The binder covered a patch of β-strands and adjoining loops on a MaoC-like domain-containing protein from Hyphomicrobiales. Aromatic and aliphatic side chains lay there among charged and polar ones. The binder was a helical miniprotein of 83 residues.

Target sequence: MENTTDPFFEDLSIGYTVWSGSRLVTKDEIIDFAKLWDPQPFHTDEAKSGDTFFGKLVASGAHTYAITMRLGVDSRVLTGNAVAGFGVDEMRFRAPVLPESRLLARFTVRAMRPSSSKTGLGIVKWEAETFDQDGTCVLSAFITNLYRRRESAVGAEASSSGSMK

Starting binder sequence: SEILEEAEELAKQLRALLENANQEQAVALMIIIAALRDLQSQYREAIENGDEEAQRRVRAQMEEAIREARELIREVREAQAAQ

Predicted complex (target, then binder):
């Protein structure tokens, strides 16, 4: 649950998995987020949401992604030795998030490689999957980050290259 | 199919316990609920594709998840009853 140390690139491997904590998503939070960022009737006005495609008030997809990022930060996957983001790919809003839903995320390493252009860094691709209290996946995406490498691993590579003198 | 029904029944029991769960219990319950749903989906897909090796592999994973689910249900029920 709580990560006692921030992982370096070398601490990860394909299939490495981190589960986040859980987070309650309140009605007020949904409305407040949407008023700023995605002011659709079905995200801001419960009384009017019954006449929309969703039939009820639901969180903005952008809000669900913001929550997923926060879960990634709190679980240390997306911060600490994860020093920069390159992008998000294949983001899908797979199911609605209702008021008072509880969310948690699973982050799984799907690809990783040392950076050829940025010494001391590696590139890590995470599959992020956010689940509600019923186990329904409400969001999936691939998040690509730069990770710091351990100095010992970088030093070992430099010694190997330097022996070509 | 019978292992799918067992997994679904356990997911319902886990979900019911969530109503009175503290934060630590909620995380543990939600992880197993998500895992059971994911394995059910994988098992249904393996059956649909006629992939017998995947069926055996996923069934074994479901049996382990079911054992974990039963243990967690027992532990959480005892903890909640002691309050």
């Amino acid at each position: 649950m709580e990560n006692t140390t921030d992982p370096f690139f070398e601490d990860l491997s394909i299939g490495y998995t981190v589960w986040s904590g859980s987070r309650l998503v309140t009605k007020d939070e949904i409305i407040d987020f949407a008023k700023l960022w995605d002011p659709q009737p079905f995200h801001t006005d419960e009384a009017k949401s019954g006449d929309t495609f969703f039939g009820k008030l639901v969180a903005s997809g952008a809000h669900t992604y913001a929550i997923t990022m926060r879960l990634g930060v709190d679980s240390r996957v997306l911060t600490g030795n994860a020093v920069a983001g390159f992008g998000v790919d294949e983001m899908r809003f797979r199911a609605p998030v209702l008021p008072e839903s509880r969310l948690l995320a699973r982050f799984t390493v799907r690809a990783m490689r040392p950076s050829s252009s940025k010494t001391g860094l590696g590139i890590v691709k995470w599959e992020a999957e956010t689940f509600d209290q019923d186990g329904t996946c409400v969001l999936s995406a691939f998040i690509t980050n730069l990770y710091r490498r351990r100095e010992s691993a970088v030093g070992a590579e430099a010694s190997s290259s330097g022996s070509m003198k | 199919s019978e292992i799918l029904e067992e997994a679904e029944e356990l997911a319902k029991q886990l979900r019911a316990l969530l109503e009175n769960a503290n934060q630590e219990q909620a995380v543990a319950l939600m992880i197993i609920i998500a895992a059971l749903r994911d394995l059910q989906s994988q098992y249904r897909e393996a059956i649909e594709n006629g992939d017998e090796e995947a069926q055996r592999r996923v069934r074994a994973q479901m049996e382990e998840a079911i054992r974990e689910a039963r243990e967690l249900i027992r532990e959480v029920r005892e903890a909640q009853a002691a309050q």

All structures and contacts described here, and every gain, loss or lack of change in binding, were computed rather than measured.

The target's strands contributed Trp19, Arg102, Leu103, Leu104, Arg106 and Phe131 to the starting interface, and its loops contributed Gly21, Ser22, Gln133, Asp134 and Gly135. The binder met these residues with its first and second helices. Each trial introduced one or more mutations into the template, meaning the best design up to that point, and was compared with it.

Trial 1 introduced Ala26Glu in the binder's second helix, where the alanine only grazed target Ser22 and Arg102. According to the prediction, the variant bound the target better than the template. The glutamate packed against both residues, forming a hydrogen bond with Ser22 and a salt bridge with Arg102, and binder Met30 gained contact with target Gln133. The longer, acidic side chain probably helped by reaching a hydroxyl and a positive charge that a methyl group could not engage. This variant became the template.

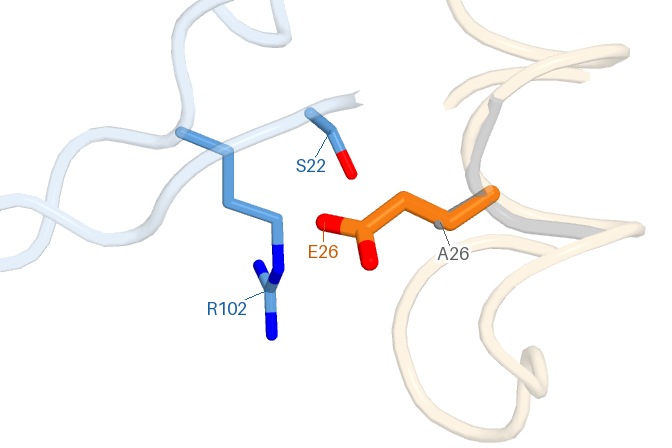
Ala26Glu beside target Ser22 and Arg102, with the old side chain in gray, the new one in orange and target residues in blue. Dashes in these pictures mark polar contacts in a single prediction; the text follows the consensus of the predictions, so the two can differ.

Trial 2 made Val58Ile in the third helix, at a position with no persistent target contact. The mutation was predicted to leave the binder about equally potent at binding the target. The isoleucine also stayed clear of the interface, which likely explained the indifference to an extra methylene group. The template was kept.

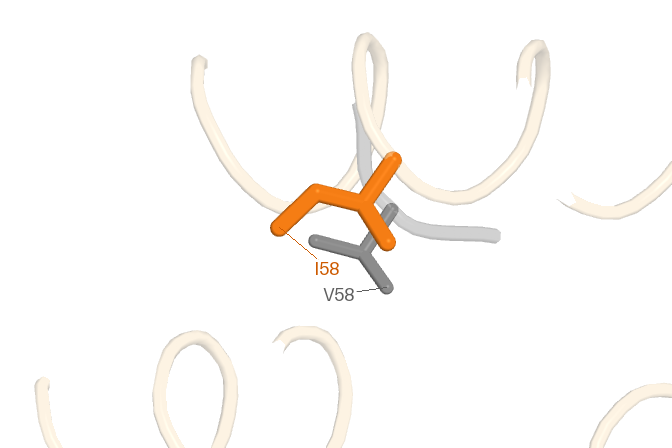
Val58Ile, with no target residue near enough to be drawn.

Trial 3 tested Val27Ile in the second helix, where the valine rested against target Gly21. The computed effect on binding was essentially neutral. Isoleucine made the same contact. Glycine exposes the backbone to a neighboring side chain, and either β-branched residue appeared able to cover it. Val27 was retained.

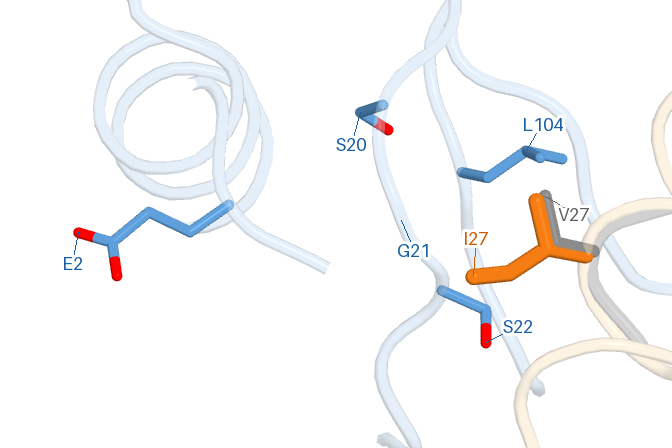
Val27Ile near target Ser20, Gly21, Ser22 and Leu104.

In trial 4, Met30Ile replaced a second-helix methionine that lay against target Arg102, Leu103, Leu104 and Gln133. With this mutation, predicted affinity fell sharply. Isoleucine still touched Leu104 and Gln133 but no longer Arg102 or Leu103, and binder Ala34 lost its contact with target Trp19. Methionine is long, unbranched and flexible, and it probably spread across the strand surface in a way that the shorter, β-branched isoleucine could not. The mutation was discarded.

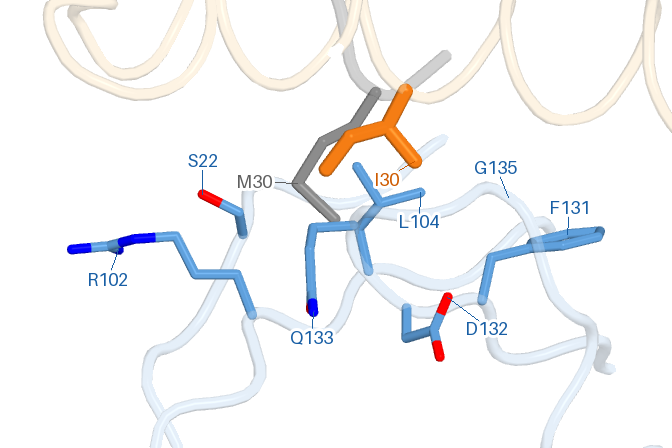
Met30Ile among target residues including Arg102, Leu104 and Gln133.

Trial 5 combined Leu14Ala in the first helix with Glu63Asn in the third, and neither original residue had lasting contact with the target. When binding was assessed computationally, the variant bound more strongly than the template. The new residues did not engage the target either, so the contacts offered no explanation. A change in the packing or charge of the binder itself was conceivable, but neither mutation was tested alone and neither could be given the credit. Both were carried into the new template.

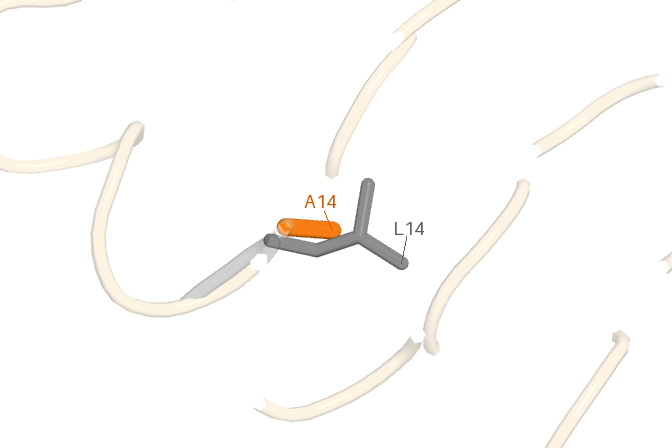
Leu14Ala, with no target residue within drawing range.

Trial 6 paired Asp38Gln with Tyr43Leu, both in the second helix. Asp38 formed a salt bridge with target Arg106 while lying near the like-charged Glu129, whereas Tyr43 made no regular contact. With both mutations in place, modelled binding was about the same as for the template. Gln38 gave up the salt bridge and packed against target Phe131, and Leu43 remained off the interface. The lost attraction may have been offset by the new packing and by relief from the repulsion. Neither mutation was adopted.

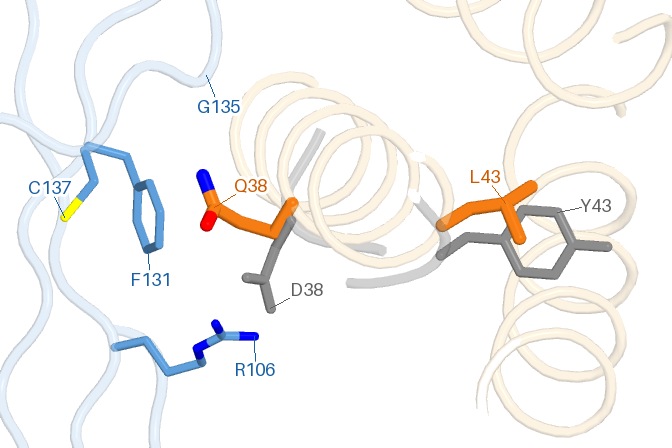
Asp38Gln and Tyr43Leu, shown with target Arg106, Phe131, Gly135 and Cys137.

Trial 7 made Ile33Val in the second helix, shortening a side chain that leaned on target Asp134. The prediction indicated that the variant bound much as the template did. Valine preserved the contact, suggesting that the additional carbon of isoleucine was not needed to reach this loop. The template was unchanged.

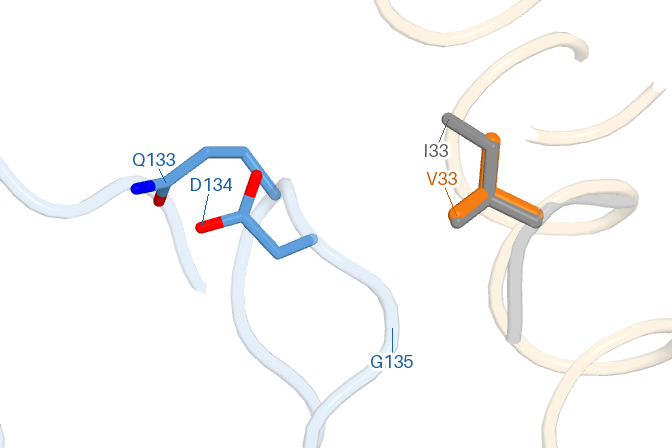
Ile33Val beside target Gln133, Asp134 and Gly135.

Trial 8 examined Asp38Gln alone, again replacing the aspartate that paired with target Arg106 close to Glu129. The binder was expected to remain about as potent as the template. Glutamine once more packed against Phe131 in place of the salt bridge, showing that the neutral result of trial 6 had not depended on Tyr43Leu. A salt bridge next to a repelling charge may have offered no net advantage over an uncharged contact. Asp38 was retained.

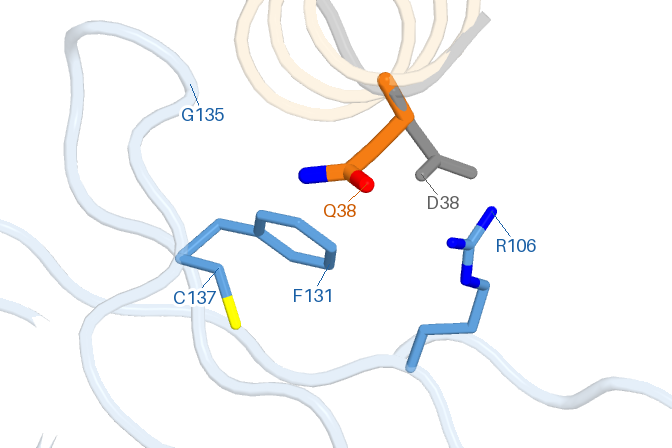
Asp38Gln near target Arg106, Phe131, Gly135 and Cys137.

Trial 9 combined Leu18His in the first helix with Ala28Val in the second. Leu18 packed against target Gln133, while Ala28 had no stable contact. The computed effect on binding was unfavorable. Neither new residue held a contact with the target, and binder Arg15 lost its packing against Gln133 and Asp134 along with its salt bridge to Asp134. A new hydrogen bond from binder Arg37 to target Thr136 apparently did not compensate. The polar histidine may have loosened the first helix from this loop, although a contribution from Ala28Val could not be excluded. Both mutations were dropped.

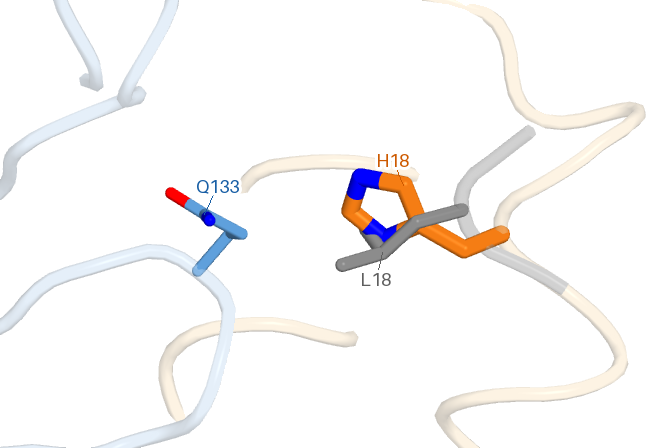
Leu18His next to target Gln133.

Trial 10 returned to Val27Ile, now in the template carrying Leu14Ala and Glu63Asn, where the valine still lay against target Gly21. Affinity was predicted to stay roughly where it was. As in trial 3, isoleucine kept the Gly21 contact and added no other, so its extra bulk seemed to be tolerated without being used. Valine stayed in the template.

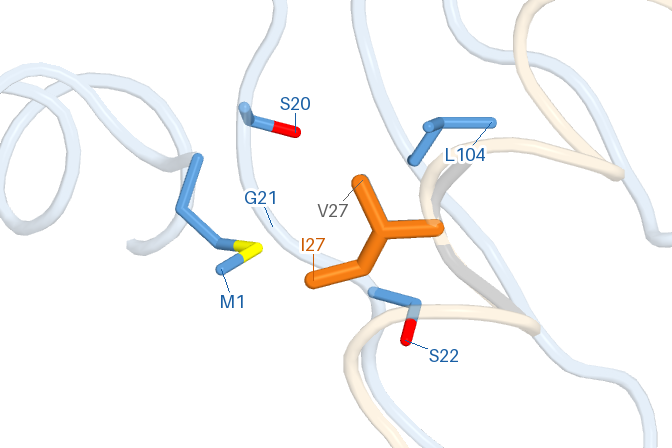
Val27Ile with target Met1, Ser20, Gly21, Ser22 and Leu104.

Trial 11 introduced Arg44Lys at a second-helix position that did not consistently touch the target. In the computed assessment, the variant bound about as strongly as the template. Lysine preserved the positive charge and likewise found no partner on the target, so the interface presumably changed little. It was not carried forward.

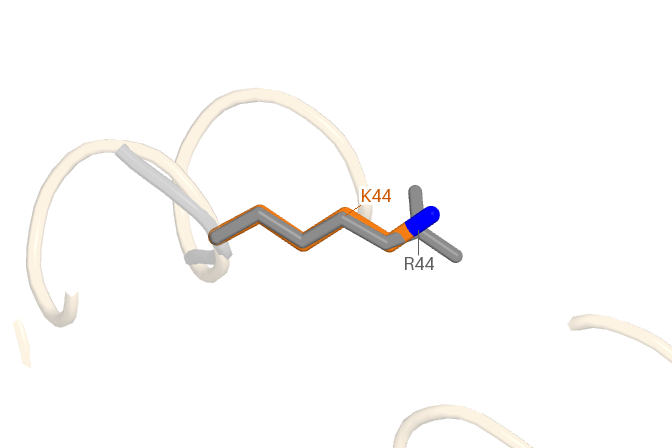
Arg44Lys, with no target residue close enough to appear.

Trial 12 combined Arg15Tyr and Glu26Leu. In the first helix, Arg15 packed against target Gln133 and Asp134 and formed a salt bridge with the latter, while Glu26 paired with Arg102 and hydrogen-bonded to Ser22. With these mutations in place, predicted binding was far weaker than for the template. The variant could not be placed reliably on the target, so no new contacts could be assigned. Neither tyrosine nor leucine can form a salt bridge, and removing both charge pairs was a plausible cause, but the share of each mutation was unresolved. The template was kept.

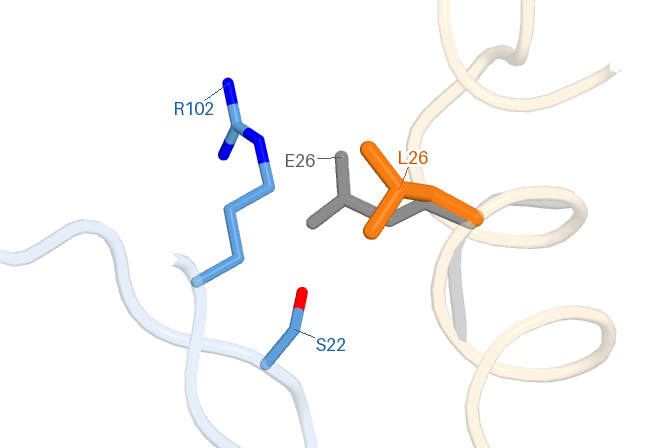
Glu26Leu near target Ser22 and Arg102, with the variant superimposed on the earlier design's pose.

Trial 13 joined Ile31Lys to Asp38Gln, both in the second helix. Ile31 packed against target Met1, Trp19 and Leu104, and Asp38 lay by Arg106 and Glu129 as before. According to the prediction, the variant bound about as well as the template. Lys31 kept only the Trp19 contact, while Gln38 packed against Phe131 and this time also hydrogen-bonded to Arg106. The aliphatic stem of lysine may have stood in for isoleucine against the indole ring, or the added hydrogen bond may have masked a loss. Neither mutation was retained.

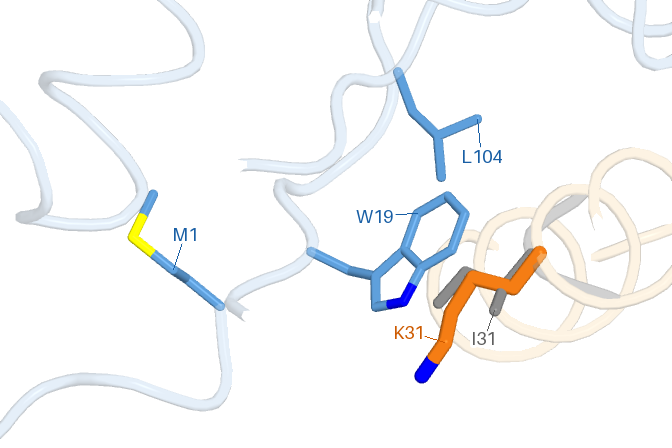
Ile31Lys beside target Met1, Trp19 and Leu104.

Trial 14 made Ile33Ala, altering the residue that rested on target Asp134. The mutation was predicted to render the binder less potent than the template. Alanine no longer reached Asp134 and merely brushed Gly135. Since valine had been tolerated, the position appeared to need enough bulk to meet the loop, which a methyl group did not supply. Ile33 was kept.

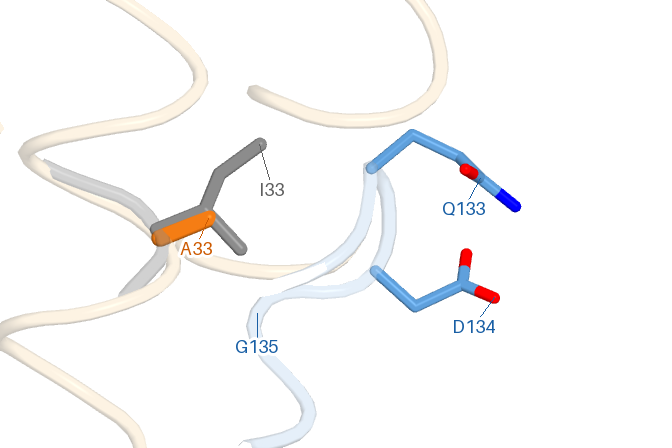
Ile33Ala near target Gln133, Asp134 and Gly135.

Trial 15 paired Glu68Asp with Glu71Thr in the third helix, where neither glutamate maintained contact with the target. No appreciable effect on binding was computed. Both replacements also lay away from the interface, probably too far for their shorter reach or the lost charge to matter. The template stood.

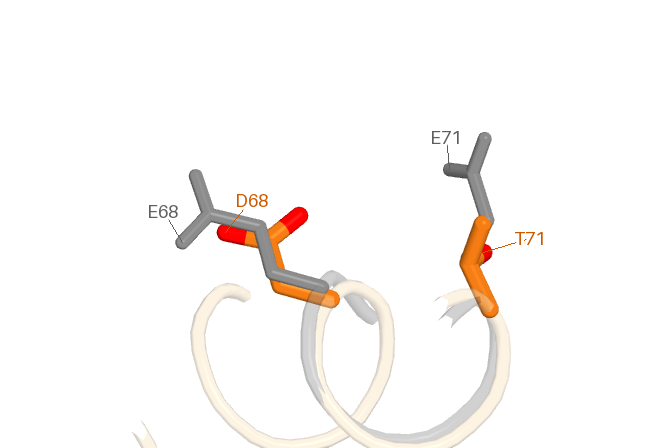
Glu68Asp and Glu71Thr, with no target residue near enough to be shown.

Trial 16 tested Glu19Asp in the binder's first helix, at another position lacking a sustained target contact. Expected affinity remained about the same. Aspartate kept the negative charge and made no contact of its own, consistent with a position that played little part in recognition. It was not adopted.

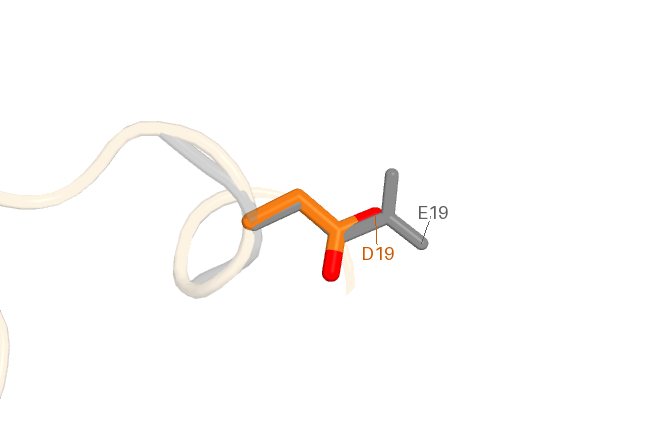
Glu19Asp, with no target residue in drawing range.

Trial 17 introduced Ile31Leu, exchanging the isoleucine that touched target Met1, Trp19 and Leu104 for its isomer. The variant was computed to bind less strongly than the template. Leucine held on to Trp19 but lost Met1 and Leu104, suggesting that shape mattered here beyond hydrophobicity. Lysine had lost the same contacts in trial 13 without an evident penalty, albeit alongside Asp38Gln, so those losses did not fully explain the result. Ile31 was retained.

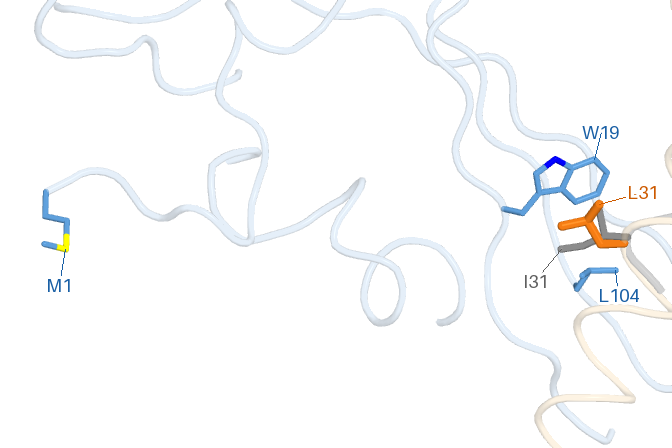
Ile31Leu among target Met1, Trp19 and Leu104.

Trial 18 combined Arg15Asp with Ala28Phe. Arg15 lay against target Gln133 and formed a salt bridge with Asp134, whereas Ala28 did not engage the target. With the pair in place, modelled binding was much weaker than for the template. Asp15 brought a negative charge close to Asp134, Phe28 made no lasting contact, and binder Glu26 lost its packing against target Ser22. Turning an attraction into a repulsion was the likeliest cause, though the bulky phenylalanine could also have disturbed the binder. Both mutations were discarded.

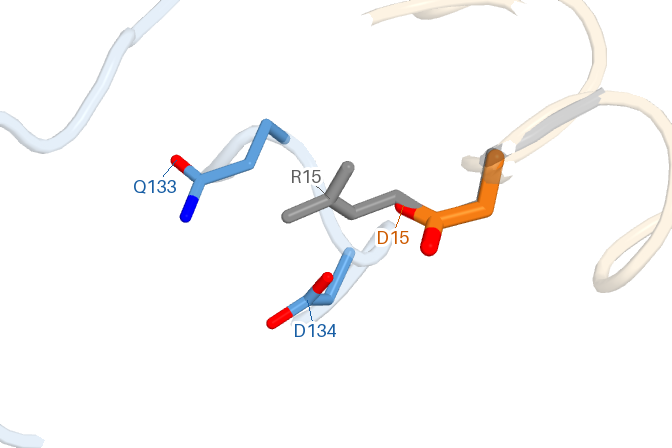
Arg15Asp beside target Gln133 and Asp134.

The best design overall was the template established in trial 5, carrying Leu14Ala, Ala26Glu and Glu63Asn. It was predicted to bind better than the starting design, and its interface was modelled with confidence.

Final binder sequence: SEILEEAEELAKQARALLENANQEQEVALMIIIAALRDLQSQYREAIENGDEEAQRRVRAQMNEAIREARELIREVREAQAAQ

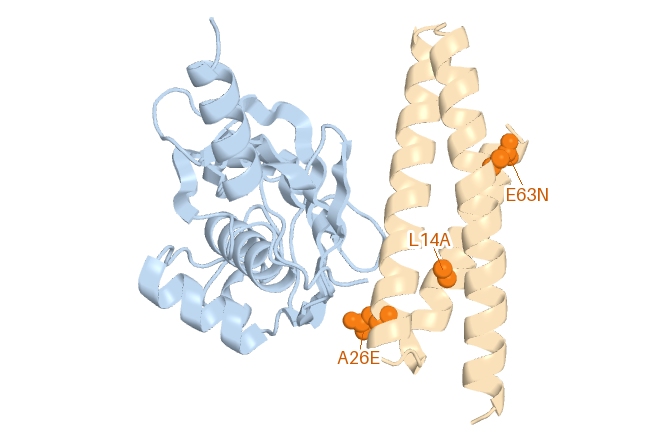
The final complex, with the target in pale blue, the binder in pale orange and the side chains that differ from the start as orange spheres.

Taken together, the predictions favored a nonpolar center on the binder's second helix, flanked by charges complementary to the target. The center called for a long, flexible methionine at position 30 across target Arg102, Leu103 and Leu104, and for isoleucine rather than leucine at 31 against Met1, Trp19 and Leu104. Valine or isoleucine served at position 27 over Gly21 and at 33 against Asp134. Binder Ala34, against Trp19 and Phe131, and Arg37, hydrogen-bonded to the Asp134 backbone, also belonged to the interface but were never varied.

On the flanks, the predictions favored glutamate at binder position 26 for target Ser22 and Arg102, while position 38, near Arg106, accepted aspartate or glutamine. They also supported keeping Arg15 and Leu18 against the Gln133–Asp134 loop, although these were changed only together with other residues. The changes they disfavored were isoleucine at 30, leucine at 31, alanine at 33, and combinations that removed the charge pairs at 15 and 26, pulled the first helix off the loop or set an acid opposite target Asp134.